# A helical minibinder against a Puccinia DUF4219 protein

The target is a DUF4219 domain-containing protein from Puccinia, possibly just one domain of it: MSIPNPLKTLTTDNQNTNSQKKESNMEKISSTILKTALEAIPLLTSDNYTLWRNRMDNMLDLQGLRDSLTSELGTLTTSDDVSLRTIITSKLDSSIHPNVINHENEKNTRKIWSSITDYFASTQPANRARVFNELLDLTFN

The starting design is an 80-residue minibinder: MSERIKRILKMLDLLEKAARQWDEGYVDEVRELKEEFLETGNIKEVLEEVRELLKEMAEDYEDDQLREFLEEFEKRLKKL

The site centres on a target helix that presents hydrophobic Val131, Phe132, Leu135, Leu136, Leu138 and Phe140, with Arg128 toward one end. The binder lays its first and fourth helices along this surface, and the tip of its first helix reaches a second target patch around Asp47 and Leu51.

All structures and binding changes here come from a computational model, and none is measured. Each trial mutates the working design, the best so far, and is compared with it.

## The contacts around target Leu138 and Phe140

Trial 1 is Lys10→Glu, which likely ties with the working design on binding. Both side chains lie against the target's Leu138 from the binder's first helix. Their carbon stems can probably make that contact whatever charge sits at the tip. Lys10 stays.

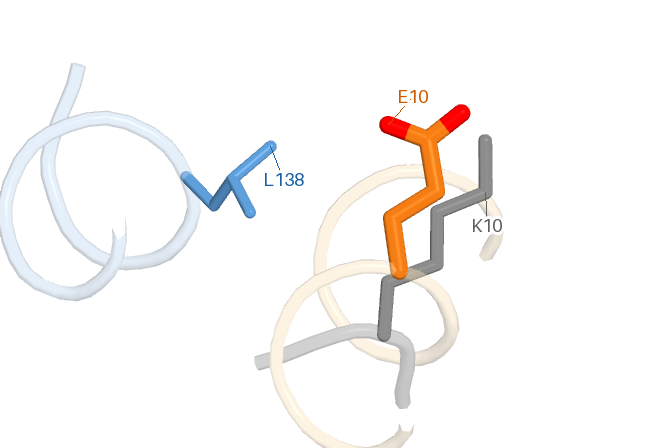
Lys10→Glu beside target Leu138, with the old side chain gray, the new one orange and target residues blue. Dashes in these pictures mark polar contacts in a single prediction; the text follows the consensus of the predictions, so the two can differ.

Once Phe73→Trp is made in trial 2, the binder is predicted to grip about as tightly as before. From the fourth helix, Phe73 touches the target's Leu136, Thr139 and Phe140. Tryptophan keeps Thr139 and Phe140 but gives up Leu136, while binder Leu77 slips off Phe140. The larger ring seems to fit without adding anything, and Phe73 stays.

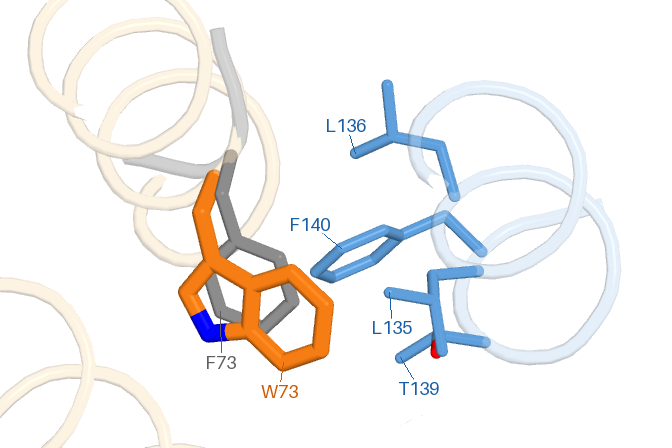
Phe73→Trp with target Leu135, Leu136, Thr139 and Phe140.

In trial 3, Lys79→Gln brings no predicted change in engagement of the target. Neither residue, near the end of the fourth helix, makes a lasting target contact, so there is little to gain or lose. The mutation is set aside.

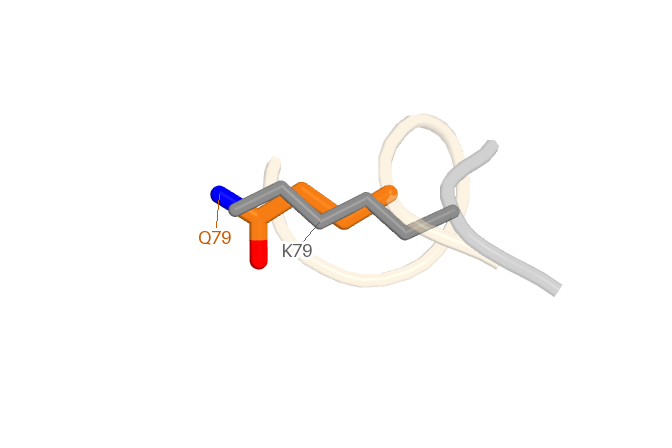
Lys79→Gln, with no target residue close enough to draw.

Trial 4 makes Arg7→Glu, and predicted affinity is maintained. Arg7, in the first helix, forms a salt bridge with the target's Asp137, hydrogen-bonds to its backbone and rests against Leu138. Glutamate only grazes target Leu138 and Asn141, and binder Ile8 leaves target Thr139. Exposed salt bridges compete with water, which may explain why this one is dispensable. Arg7 nevertheless stays.

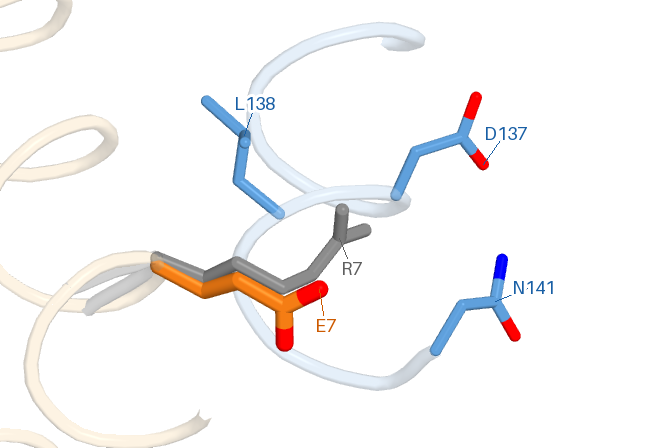
Arg7→Glu with target Asp137, Leu138 and Asn141.

The modelled binding outcome for Leu77→Trp, trial 5, is a loss. Both residues reach the target's Phe140 from the fourth helix, so the extra bulk finds no new partner, and binder Ile8 again leaves target Thr139. The ring may crowd this end of the interface, although losing that Ile8 contact was harmless in trial 4. Leu77 stays.

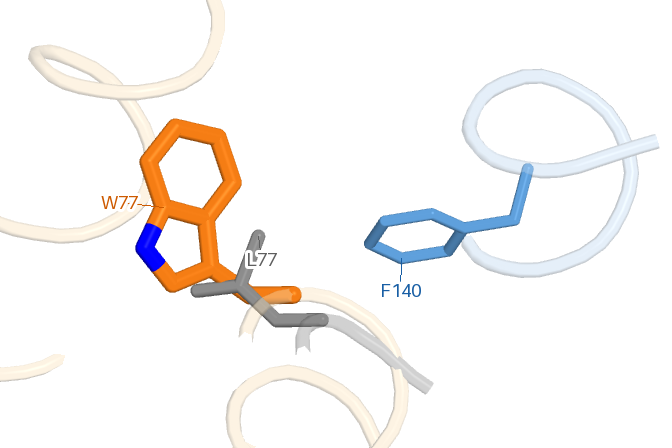
Leu77→Trp beside target Phe140.

## The tip of the first helix and its surroundings

Against the working design, trial 6's Ala18→Phe likely ties on binding. Alanine just brushes the target's Val131, whereas phenylalanine meets Arg128, Val131 and Phe132, and binder Leu54 also reaches Phe132. However, binder Asp63 loses its salt bridge to target Arg128, and binder Gln21 loses its backbone hydrogen bond to target Leu51. The new packing and lost polar contacts may cancel. Ala18 stays.

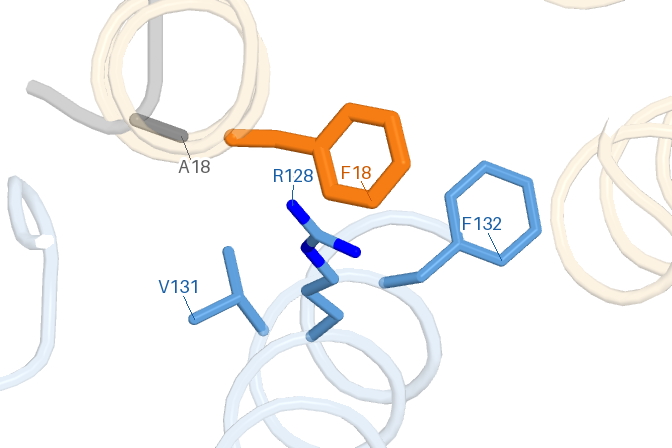
Ala18→Phe with target Arg128, Val131 and Phe132.

With Gln21→Trp in trial 7, the binder is expected to grip more tightly. Glutamine, at the tip of the first helix, touches the target's Asp47 and makes the backbone bond to Leu51. Tryptophan instead hydrogen-bonds to target Ser122 and lies against Thr123, Arg128, Val131 and Phe132. Its broad ring plausibly buries more surface, outweighing binder Leu66's lost contact with Phe132. Trp21 enters the working design.

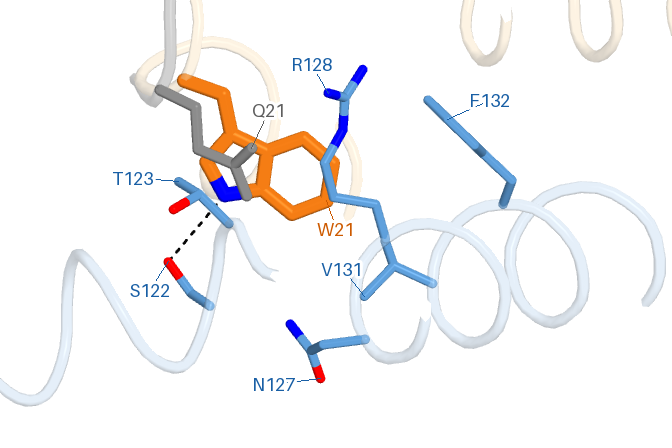
Gln21→Trp with target Ser122, Thr123, Asn127, Arg128, Val131 and Phe132, the old binder laid onto the new pose.

Trial 8 combines Ala18→Met/Asp23→Tyr/Phe73→Trp, and the predicted outcome for target engagement is an improvement. Flexible Met18 reaches the target's Phe132, which alanine did not. In the loop after the first helix, Tyr23 hydrogen-bonds to target Arg128, where aspartate had no steady partner. Trp73 again holds target Thr139 and Phe140 while giving up Leu136.

Binder Trp21 also moves, leaving target Arg128 and Phe132 for Asp47 and Asn48 and restoring the backbone bond to Leu51. Trp73 alone was neutral in the starting design, but no single mutation can be credited here. All three are carried forward.

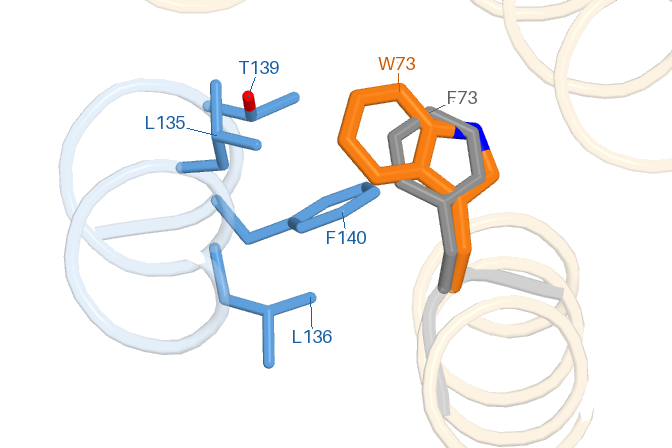
Phe73→Trp with target Leu135, Leu136, Thr139 and Phe140, the old binder laid onto the new pose.

## Along the first and fourth helices

Trial 9 makes Leu9→Phe, and predicted affinity worsens. Neither residue at this first-helix position has a steady target contact, yet binder Trp21 loses target Asp47, Asn48 and Leu51. The bulkier ring may shift how the helix sits, an indirect effect that the local contacts cannot confirm. Leu9 stays.

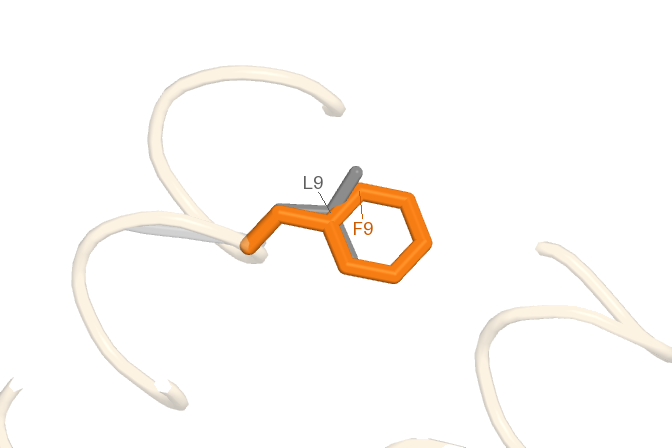
Leu9→Phe, the old binder laid onto the new pose, with no target residue close enough to draw.

For Trp73→Ile in trial 10, the computed binding outcome is a large loss. Tryptophan spans the target's Thr139 and Phe140, while isoleucine keeps only Phe140. Binder Ile8 also loses Thr139, and binder Leu15 and Trp21 lose target Leu135 and Asp47, respectively. Hydrophobicity alone seems insufficient: the position appears to need the reach and flat face of an aromatic ring. Trp73 stays.

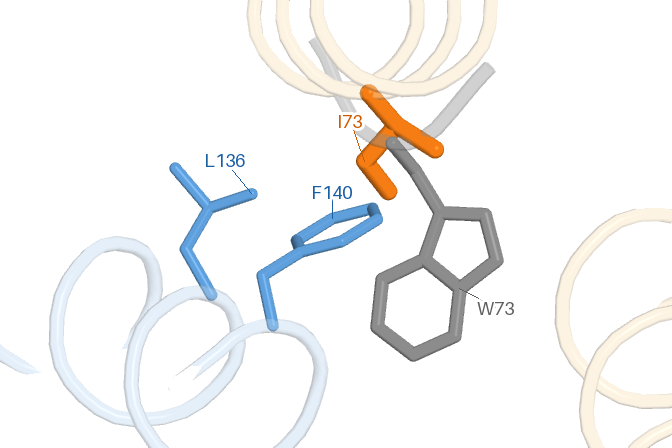
Trp73→Ile with target Leu136 and Phe140, the old binder laid onto the new pose.

Trial 11, Leu15→Val, likely loses to the working design by a wide margin. Valine still touches the target's Leu135, but binder Trp21 again parts from target Asp47, Asn48 and Leu51. Valine is shorter than leucine and its branching suits helices less well, so it may support the middle of the first helix poorly. Leu15 stays.

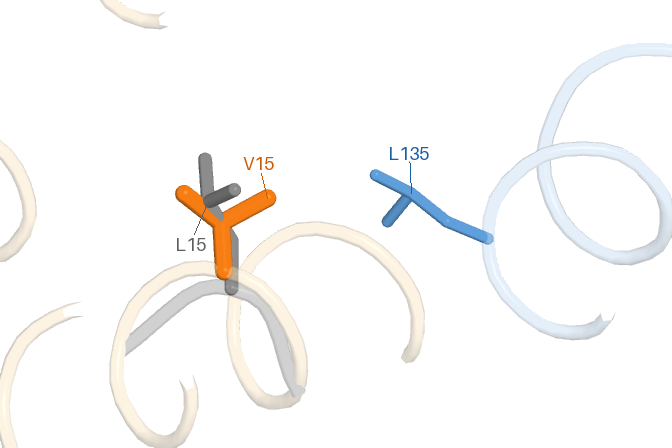
Leu15→Val beside target Leu135, the old binder laid onto the new pose.

Once Trp73→Asn is made in trial 12, the binder is predicted to grip far more loosely. Asparagine touches the target's Leu136 but abandons Thr139 and Phe140. Binder Ile8 loses Thr139 too, and binder Trp21 leaves target Asp47 and Asn48. A small polar amide is a poor cover for this largely hydrophobic surface, supporting the inference that a large ring is needed. Trp73 stays.

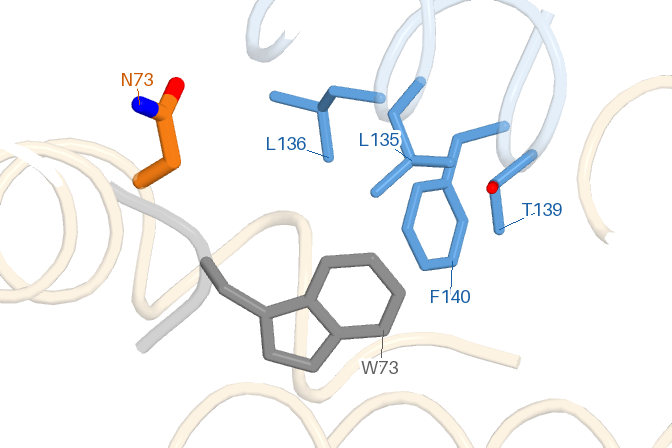
Trp73→Asn with target Leu135, Leu136, Thr139 and Phe140.

## The first helix, from target Leu138 to Leu51

Trial 13 brings Lys10→Gln/Ala19→Val/Trp21→Glu, and the modelled result for engagement is a loss. Gln10 keeps the contact with target Leu138, and position 19 has no steady partner before or after. Glu21 hydrogen-bonds to the target's Thr50 and the backbone of Tyr49, but gives up Asp47, Leu51 and Val131. Binder Trp22 loses target Asp47 and Phe132, and binder Tyr23 loses target Arg128.

The new polar bonds may not repay the lost aromatic packing, although the blame cannot be pinned on one mutation. None is kept.

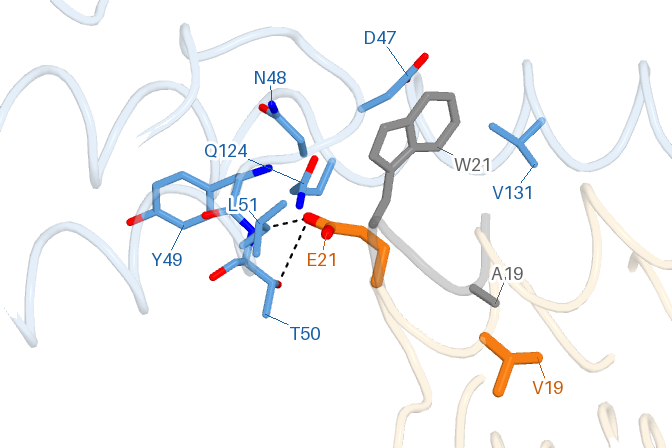
Trp21→Glu and Ala19→Val with target Asp47, Asn48, Tyr49, Thr50, Leu51, Gln124 and Val131.

Trial 14 makes Arg20→Tyr, and predicted affinity worsens sharply. Arginine only skims the target's Leu51, and tyrosine has no lasting contact. Next door, binder Trp21 shifts from target Asp47, Asn48 and Leu51 toward Gln124 and Pro125. A rigid ring at position 20 may disturb the seating of the helix tip. Arg20 stays.

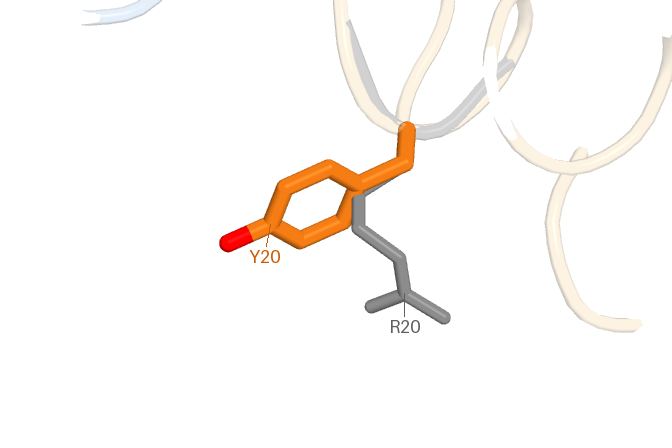
Arg20→Tyr, the old binder laid onto the new pose, with no target residue close enough to draw.

Trial 15 returns to Lys10→Glu, and the predicted binding outcome is a gain. Glutamate lies against the target's Leu138 just as lysine does, so the contacts do not explain the result. The same mutation tied in trial 1, which suggests that its value depends on the rest of the binder. Glu10 joins the working design.

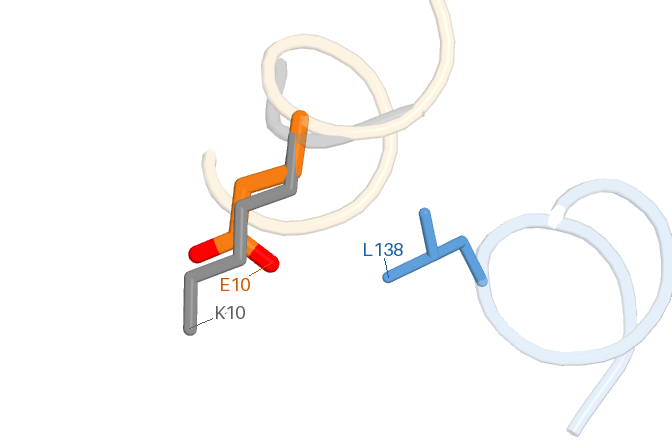
Lys10→Glu beside target Leu138.

Against the working design, trial 16's Arg20→Ile likely wins on binding. Isoleucine, like arginine, makes only glancing contact with the target's Leu51. Elsewhere, binder Met18 gains target Leu135 and binder Gln65 gains a hydrogen bond to target Arg128. Given tyrosine's result, removing the charge is not enough, and a compact aliphatic side chain may let the helix settle better. Ile20 is kept.

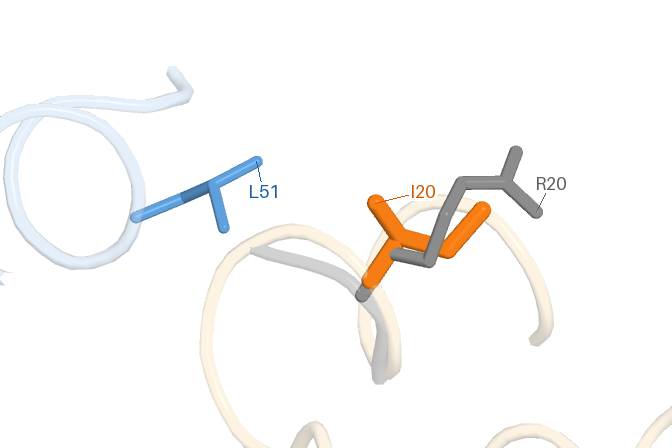
Arg20→Ile beside target Leu51.

## The whole interface

The best design overall carries Lys10→Glu/Ala18→Met/Arg20→Ile/Gln21→Trp/Asp23→Tyr/Phe73→Trp. It is predicted to bind far better than the start, with a confidently modelled interface.

Its sequence is: MSERIKRILEMLDLLEKMAIWWYEGYVDEVRELKEEFLETGNIKEVLEEVRELLKEMAEDYEDDQLREFLEEWEKRLKKL

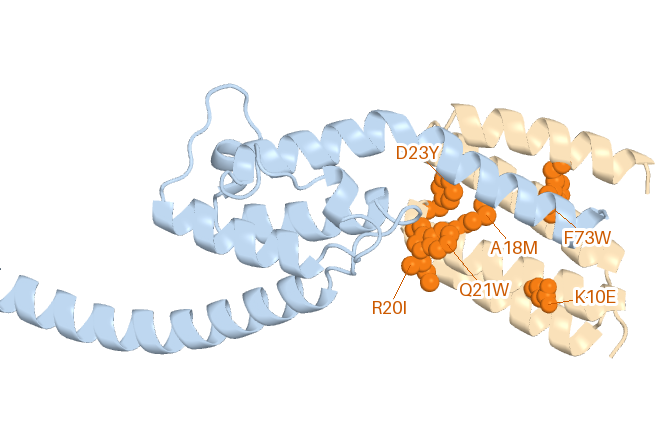
The final complex, with the target pale blue, the binder pale orange and side chains that differ from the start as orange spheres.

The predictions favor continuous hydrophobic cover of the target helix. Binder Met11, Leu14, Leu15, Met18 and Phe69 surround target Leu135, with Met18 and Trp22 also covering target Val131 and Phe132. Binder position 73 needs a large aromatic against target Thr139 and Phe140: phenylalanine and tryptophan tie in the starting design, while isoleucine and asparagine fall far short of tryptophan.

At the helix tip, the model favors tryptophan at binder position 21, touching target Asp47, Asn48 and Val131 and backbone-bonded to Leu51, with compact Ile20 beside it. Binder Tyr23, Asp63 and Gln65 give target Arg128 polar partners, though their separate worth is untested. Glutamate is favored at binder position 10 in the later design, while the starting salt bridge from binder Arg7 appears optional.

The predictions argue against shortening binder Leu15 to valine, and against Phe9, Tyr20 or Trp77 in the binder. Even positions with little target contact deserve care, because changes there can unseat Trp21.